# A nanobody against a Rokubacteria Rieske domain

The binder covered a patch of strands and loops on a Rieske domain-containing protein from a Candidatus Rokubacteria bacterium, where a phenylalanine, a proline and valines lie among acidic side chains. All structures and binding effects described here were computed, and however plausible, none was measured.

Target sequence: MARFVTVAKADSIQPGQLVKVEIDNFPVAVANVGGTFHAFDDTCTHEDCSLADGELVRTVVTCPCHFAEFDVRTGAVLAPPATVPLKVYPVRVQGNDLQVEF

Starting nanobody (VHH): EVQLVESGGGLVQPGGSLTLSCAASGFSIINKRNAWYRQAPGKKRELVAGILVLGKLVYMDSVKGRFTISRDNAKNSVYLQMNSLRAEDTAVYYCATTFYVGGRREDVWGQGTLVTVSS

Structure prediction before any mutation:
Amino acid sequence: MARFVTVAKADSIQPGQLVKVEIDNFPVAVANVGGTFHAFDDTCTHEDCSLADGELVRTVVTCPCHFAEFDVRTGAVLAPPATVPLKVYPVRVQGNDLQVEF
Amino acid sequence: EVQLVESGGGLVQPGGSLTLSCAASGFSIINKRNAWYRQAPGKKRELVAGILVLGKLVYMDSVKGRFTISRDNAKNSVYLQMNSLRAEDTAVYYCATTFYVGGRREDVWGQGTLVTVSS
């Protein structure tokens, strides 16, 4: 059953930053887009590459291995070679606790 | 006219070095994604190295420590320094620049330069 899991202090992830966290040994990426947090699978859907090792520009994450692009808000594929959207997880902030529903 | 022109390819022995150049005209490479790709006969085109929009450098695993991507903003050019070349590095090398105009993705590609590493 999905529950909210505290993954970081909210102020530890500044606007424009993209970080990797682990929830139950699953890698999850967290992006701060202008003060709004988004959480999604860290593994690129094209190959086993970490999206947190790539680059976040506004709402777009670029995978470092083959430059697949995704919208971090929805998981939608924006550029090949990926063809499958990312799974996106609900996020909330309680006090200074950033929490992901996993 | 928007153009990328590669140069510097050629025949080199294993263990040798080459510098590839990619000159841009009709647009600026600044604040854009710049990359080198390569394609060997019968293989898929693959990313070799890139400079991401915010300046992060990326490399495919097999070239890390041997290849260095760089750019010279004043010359509007991107470079690939290739050291310790191996036979498996033989390919046509392409430079590419990617950017967005009004939300539309633009990709500019060069015509390619051949690198042959032969014993």
């Amino acid at each position: 059953m999905a529950r909210f899991v505290t993954v970081a202090k909210a102020d530890s992830i500044q606007p424009g930053q993209l970080v990797k966290v682990e929830i139950d040994n699953f890698p999850v990426a967290v992006a701060n887009v202008g003060g709004t947090f988004h959480a999604f699978d860290d593994t690129c859907t094209h190959e086993d590459c970490s999206l947190a090792d790539g680059e976040l520009v506004r709402t777009v994450v670029t995978c470092p291995c083959h430059f697949a692009e995704f919208d971090v808000r929805t998981g939608a594929v924006l550029a090949p070679p990926a063809t499958v959207p990312l799974k996106v997880y609900p996020v909330r902030v309680q006090g200074n606790d950033l929490q992901v529903e996993f | 006219e928007v153009q990328l022109v590669e140069s510097g390819g050629g025949l080199v022995q294993p263990g040798g070095s080459l510098t590839l150049s990619c000159a841009a005209s009709g647009f600026s490479i600044i604040n854009k994604r710049n990359a080198w790709y390569r394609q060997a006969p019968g293989k898929k085109r693959e990313l070799v190295a890139g400079i991401l929009v915010l300046g992060k450098l990326v490399y495919m695993d097999s070239v890390k420590g041997r290849f260095t991507i760089s750019r010279d903003n004043a010359k509007n050019s991107v470079y690939l320094q290739m050291n310790s070349l191996r036979a498996e590095d033989t390919a046509v090398y392409y430079c590419a620049t990617t950017f967005y105009v009004g939300g539309r993705r633009e990709d500019v590609w060069g015509q390619g330069t051949l690198v042959t590493v032969s014993s």

Numbering runs sequentially along each chain and follows no antibody scheme. In the starting model, binder Arg33, Leu47, Leu52 and Val58 surrounded target Phe67. The binder's CDR2 made backbone hydrogen bonds to target Glu55, while binder Arg33, Tyr100 and Arg105 converged on target Glu69. Each variant was made from, and compared with, the best design so far, called the baseline.

## The contacts at target Glu55, Phe67 and Glu69

When Leu52Gln/Tyr100Asn/Arg105Phe was introduced into the binder, binding was predicted to weaken. Leu52 in CDR2 had rested against target Glu55 and Phe67, while Tyr100 and Arg105 in CDR3 gave target Glu69 a hydrogen bond and a salt bridge. The variant had no reliable pose. Losing the positive charge may have mattered, but the mutations were not separated.

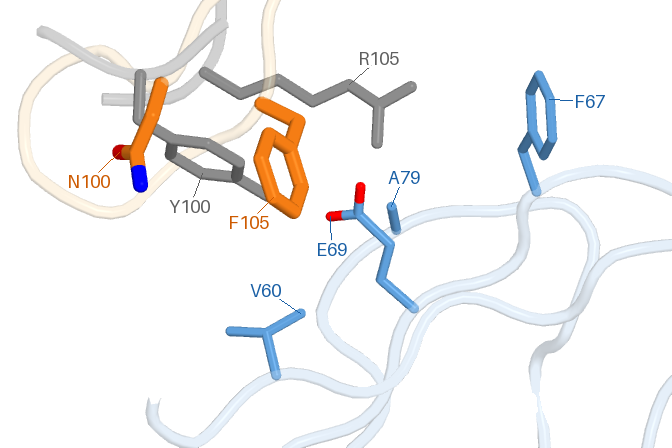
Arg105Phe and Tyr100Asn overlaid on the baseline pose near target Val60, Phe67, Glu69 and Ala79, with old side chains gray, new ones orange and target residues blue. Only one of the repeated predictions is pictured each time, with dashes for its possible hydrogen bonds; some don't hold up in repeat predictions, and the text doesn't count them.

For the Leu52Phe variant, predicted binding deteriorated. A rigid ring replaced the leucine beside target Glu55 and Phe67, and the complex could not be modelled with confidence. Extra hydrophobic bulk alone was apparently no advantage in this background.

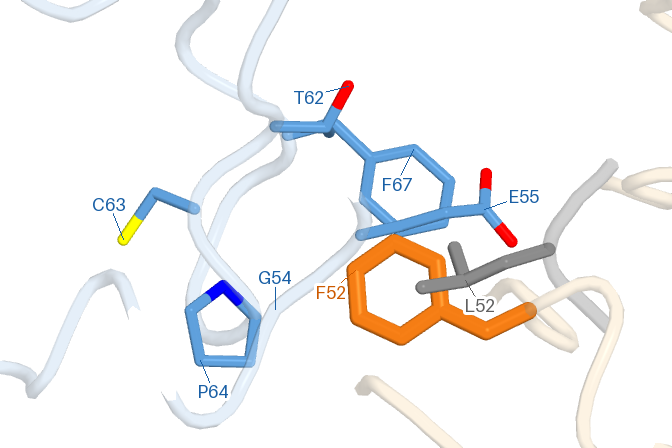
Leu52Phe beside target Glu55, Thr62, Pro64 and Phe67.

The modelled interaction between the target and the Leu54Ser variant suffered. Binder Leu54, in CDR2, had made a backbone hydrogen bond to target Glu55 and lain against Glu55 and Val57. Serine keeps the backbone but offers little nonpolar surface, a possible cost that the uncertain pose could not confirm.

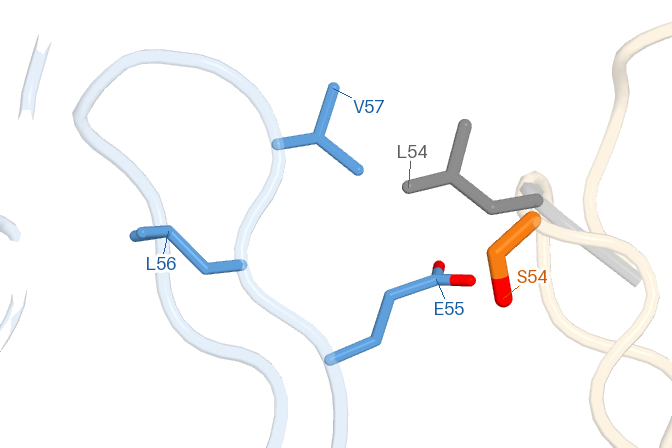
Leu54Ser overlaid on the baseline pose, with target Glu55, Leu56 and Val57.

With Arg33Lys/Ala35Gly/Leu52Ile, computed affinity fell. In the binder's CDR1, Arg33 had both leaned on target Phe67 and paired with Glu69, whereas Ala35 only grazed Phe67. Lysine keeps the charge without arginine's flat guanidinium group, and isoleucine branches closer to the backbone than leucine. Shape may therefore have mattered, though no dependable pose emerged.

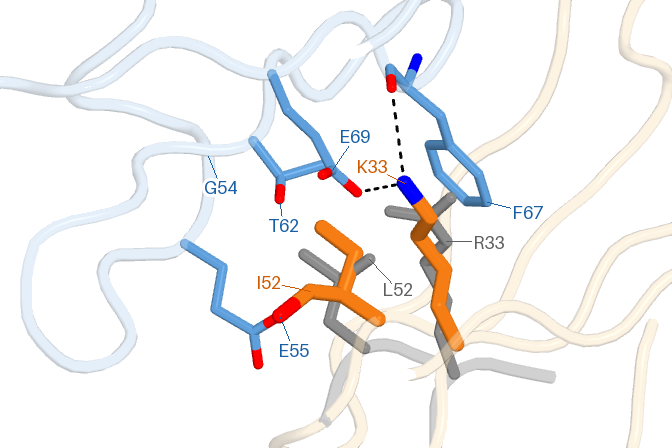
Arg33Lys and Leu52Ile with target Glu55, Thr62, Phe67 and Glu69.

The predicted effect of Leu52Met on affinity was beneficial. Methionine kept the contacts with target Glu55 and Phe67 and also reached Gly54, Thr62 and Pro64, probably because its unbranched, flexible chain could follow the surface. Elsewhere, binder Lys56 gained a backbone hydrogen bond to target Glu55, and binder Arg105 settled against target Glu69 and Ala79. This variant became the baseline.

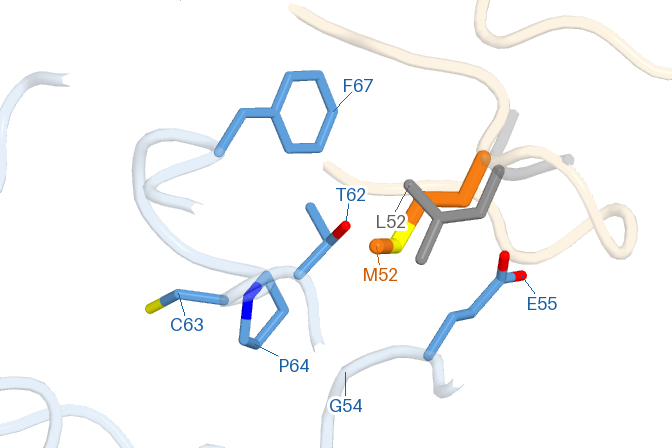
Leu52Met among target Gly54, Glu55, Thr62, Pro64 and Phe67.

## The binder's arginines and CDR2

The thing to know about Arg33Tyr is that it greatly weakened the predicted interaction. Tyrosine could in principle lie against target Phe67 as the arginine had, but it cannot form a salt bridge with target Glu69. No trustworthy pose remained, and the missing charge was a likely cause.

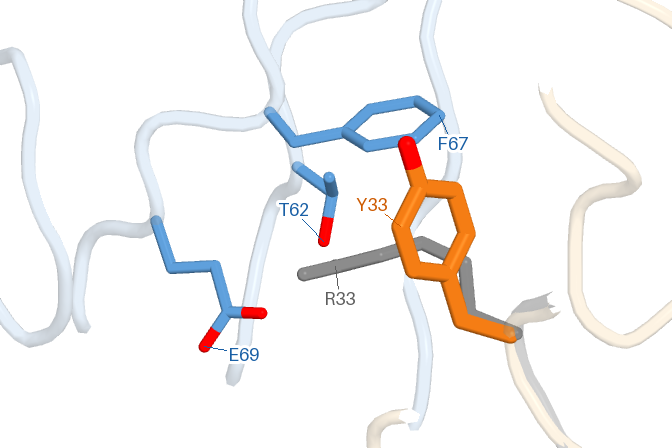
Arg33Tyr overlaid on the baseline pose, with target Thr62, Phe67 and Glu69.

When Leu54Ser was introduced into the Met52 baseline, binding was expected to weaken sharply. Here the leucine had touched target Glu55 as well as bonding to it through the backbone. The variant could not be placed reliably, suggesting that the leucine's packing was useful alongside either leucine or methionine at binder position 52.

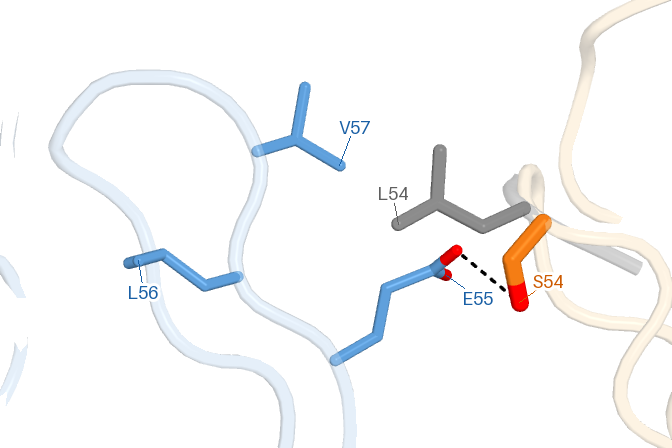
Leu54Ser next to target Glu55, Leu56 and Val57.

For the Met52Phe/Thr98Val variant, computed binding deteriorated severely. Met52 had spanned target Gly54, Glu55, Thr62, Pro64 and Phe67, while Thr98 in CDR3 scarcely reached target Glu69. The earlier Leu52Phe result cast suspicion on the ring, but with two mutations and no clear pose, the cause stayed open.

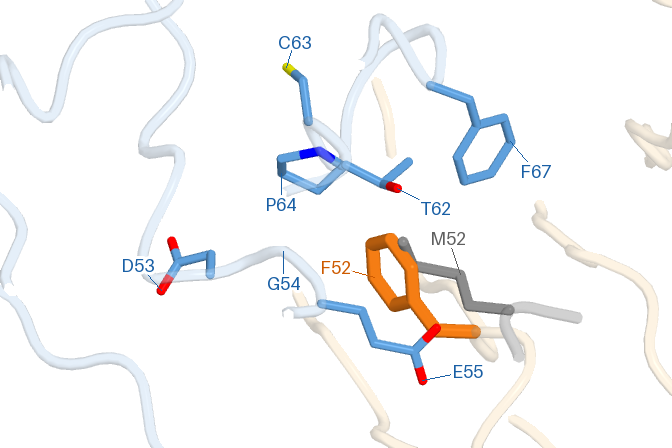
Met52Phe with target Gly54, Glu55, Thr62, Pro64 and Phe67.

The predicted interaction between the target and the Arg105Thr variant suffered badly. The arginine had formed a salt bridge with target Glu69 and lain against Glu69 and Ala79. Threonine is short and neutral, so it presumably supplied neither the reach nor the charge, and the binding pose became uncertain.

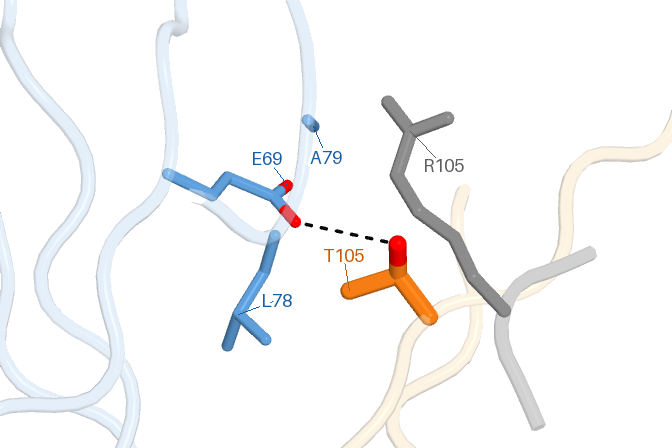
Arg105Thr near target Glu69, Leu78 and Ala79.

With Val58Leu/Tyr100Glu, modelled affinity fell steeply. Val58 in CDR2 had fitted against target Pro64 and Phe67, and binder Tyr100 had hydrogen-bonded to target Glu69. Leucine may have crowded the first site, or glutamate may have been repelled at the second. No reliable structure distinguished these possibilities.

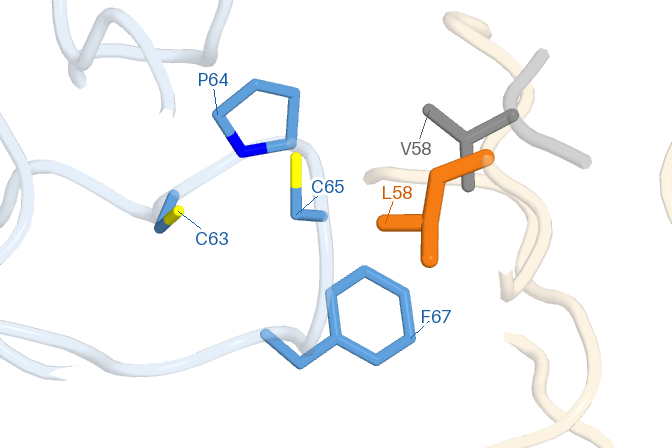
Val58Leu beside target Cys63, Pro64, Cys65 and Phe67.

The expected effect of Met52Phe/Leu54Ser/Phe99Trp on affinity was favorable, and all three mutations entered the baseline. Phe52 covered the same target residues as methionine. Ser54 kept the backbone bond to target Glu55 and traded leucine's packing for another hydrogen bond to that residue, although binder Lys56 lost its backbone bond there. Position 99 in CDR3 had no lasting target contact before or after. Phe52 and Ser54 had each been unfavorable separately, so they may have depended on each other or on Trp99. The contacts did not settle which.

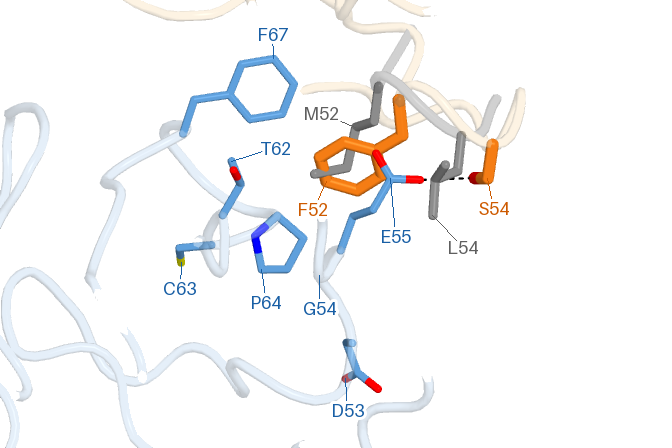
Met52Phe and Leu54Ser with target Gly54, Glu55, Thr62, Pro64 and Phe67.

## Around target Thr62, Pro64 and Phe67

The main point about Phe52Trp/Val58Tyr/Thr98Val is that it left the computed interaction much weaker. Binder Phe52 and Val58 had both touched target Pro64 and Phe67, while binder Thr98 only brushed target Glu69. Enlarging two side chains on the same patch may have overfilled it, though the model gave no firm placement.

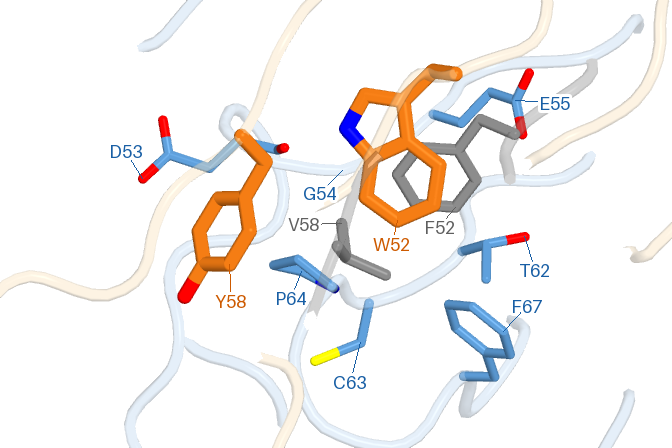
Phe52Trp and Val58Tyr near target Glu55, Thr62, Pro64 and Phe67.

When Arg33Tyr/Ser54Asp was introduced, binding was predicted to weaken greatly. In this baseline Arg33 also touched and hydrogen-bonded to target Thr62, besides engaging Phe67 and Glu69. Tyrosine there had already been costly alone, and aspartate put a negative charge where serine had bonded to target Glu55. Either could have contributed to the poorly defined pose.

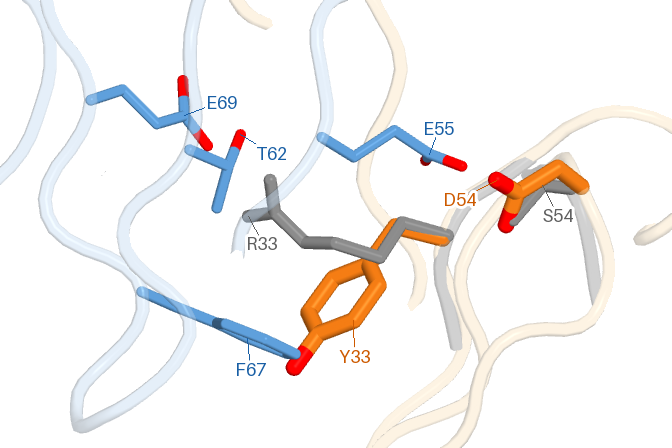
Arg33Tyr and Ser54Asp overlaid on the baseline pose, with target Glu55, Thr62, Phe67 and Glu69.

For the Ala35Leu/Phe52Asn/Ser54Leu variant, modelled binding deteriorated sharply, with no convincing pose. Binder Ala35 now sat against target Phe67, perhaps leaving little room for leucine. Asparagine removed the broad nonpolar face of Phe52, and leucine at 54, acceptable in earlier baselines, lacked serine's hydroxyl for target Glu55.

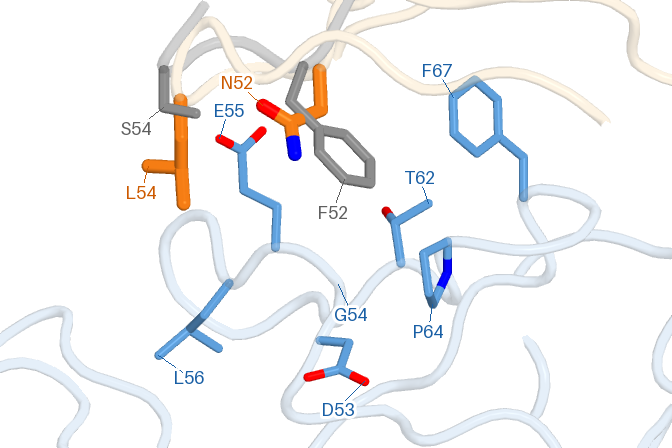
Phe52Asn and Ser54Leu overlaid on the baseline pose, with target Gly54, Glu55, Pro64 and Phe67.

## The margins of the interface

With Asn31Gly/Thr98Val, predicted affinity rose, and both mutations were carried forward. Position 31 in CDR1 made no persistent target contact as either residue, and Val98 grazed target Glu69 just as threonine had. The contacts did not explain the gain. Val98 had appeared in two unfavorable variants, but was evidently tolerated in this one.

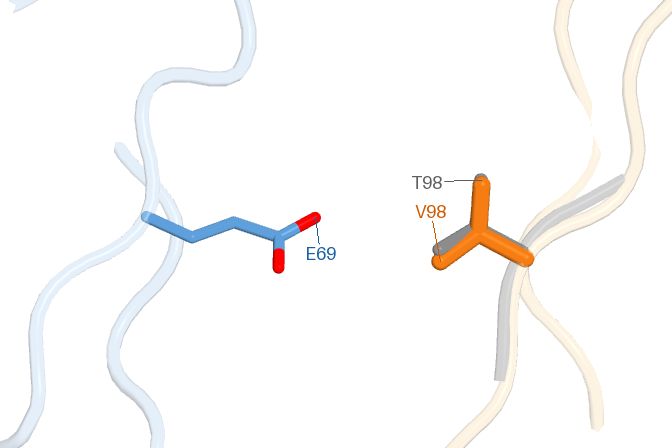
Thr98Val near target Glu69.

The computed effect of Leu57Lys/Gly102Asp/Asp107Glu on affinity was beneficial, making this variant the baseline. Binder position 57 in CDR2 and positions 102 and 107 in CDR3 had no consistent contact with the target before or after. An indirect effect on loop shape or charge distribution was possible, but no single mutation could be credited.

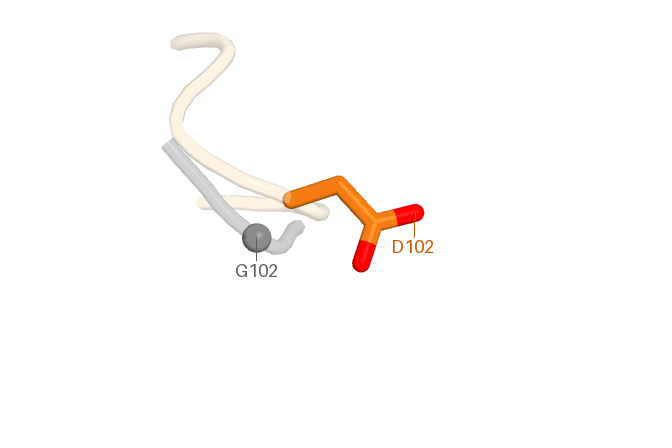
Gly102Asp, with no target residue close enough to be drawn.

## The center of the interface

The thing to note about Phe52Ile/Ser54His/Tyr100Glu is that it severely weakened the predicted interaction. It removed the ring lying against target Pro64 and Phe67, the hydroxyl beside target Glu55, and a tyrosine that now touched target Val60 while bonding to Glu69. As in the earlier Glu100 variant, repulsion was plausible, but the pose was unresolved and the mutation was not isolated.

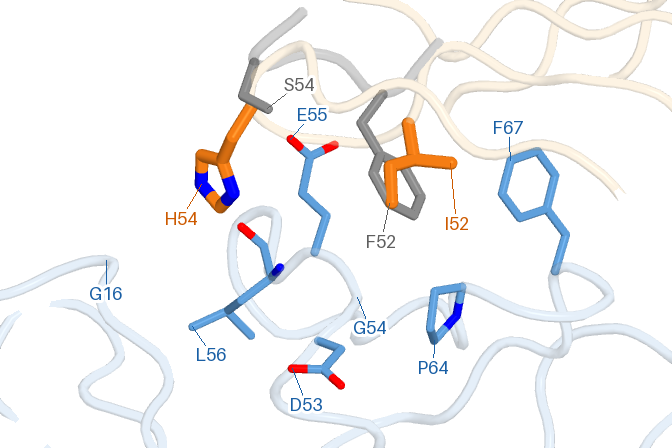
Phe52Ile and Ser54His overlaid on the baseline pose, with target Gly54, Glu55, Pro64 and Phe67.

When Arg33Glu/Gly50Gln/Phe52Trp was introduced, binding was expected to become far weaker. Glutamate reversed the charge that had paired with target Glu69. Glutamine added a side chain where Gly50 in CDR2 had only just reached target Phe67, and tryptophan added bulk at the same ring. Repulsion and crowding were both reasonable inferences, with no secure pose to check them against.

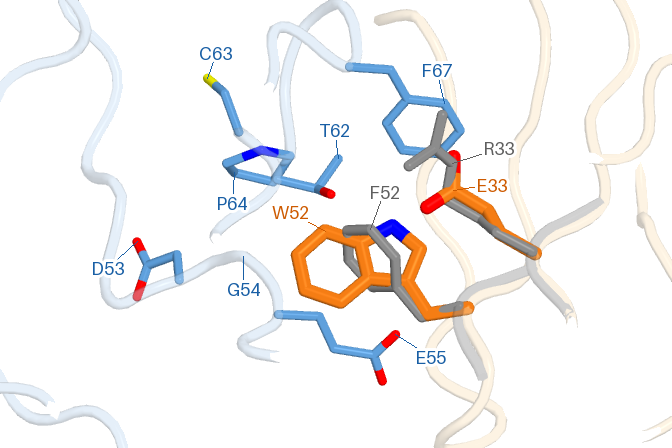
Phe52Trp and Arg33Glu with target Glu55, Thr62, Pro64 and Phe67.

## The whole interface

The best design was the baseline reached with Leu57Lys/Gly102Asp/Asp107Glu. It differed from the start by Asn31Gly/Leu52Phe/Leu54Ser/Leu57Lys/Thr98Val/Phe99Trp/Gly102Asp/Asp107Glu and was predicted to bind far better, with a confidently modelled interface.

Final sequence: EVQLVESGGGLVQPGGSLTLSCAASGFSIIGKRNAWYRQAPGKKRELVAGIFVSGKKVYMDSVKGRFTISRDNAKNSVYLQMNSLRAEDTAVYYCATVWYVDGRREEVWGQGTLVTVSS

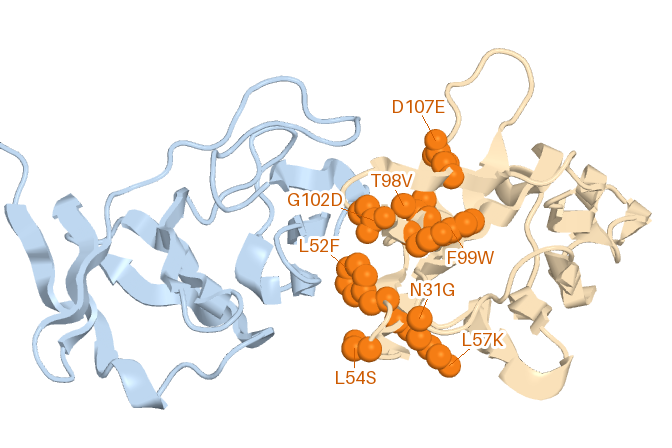
The final complex, with the target pale blue, the binder pale orange and side chains that differ from the start as orange spheres.

The predictions favored a binder that met target Glu69 with positive charge and hydrogen-bond donors, through Arg33, Arg105 and Tyr100. The evidence was firmest for the arginines, each of which was replaced alone at a large cost. Around target Phe67 and Pro64, they favored close nonpolar packing from binder Ala35, framework Leu47, Val58 and position 52, where methionine helped by itself and phenylalanine was favored only alongside Ser54 and Trp99.

Along CDR2, the preferred design held target Glu55 through backbone hydrogen bonds from binder Val53 and Ser54 and a further bond from the serine, while binder Lys56 bonded to the backbone of target Asp53. The predictions argued against losing either arginine or introducing Phe52 or Ser54 alone. On the weaker evidence of combined mutations, they also argued against acids facing target Glu55 or Glu69, polar residues, isoleucine or tryptophan at binder position 52, and larger side chains at binder positions 35, 50 and 58.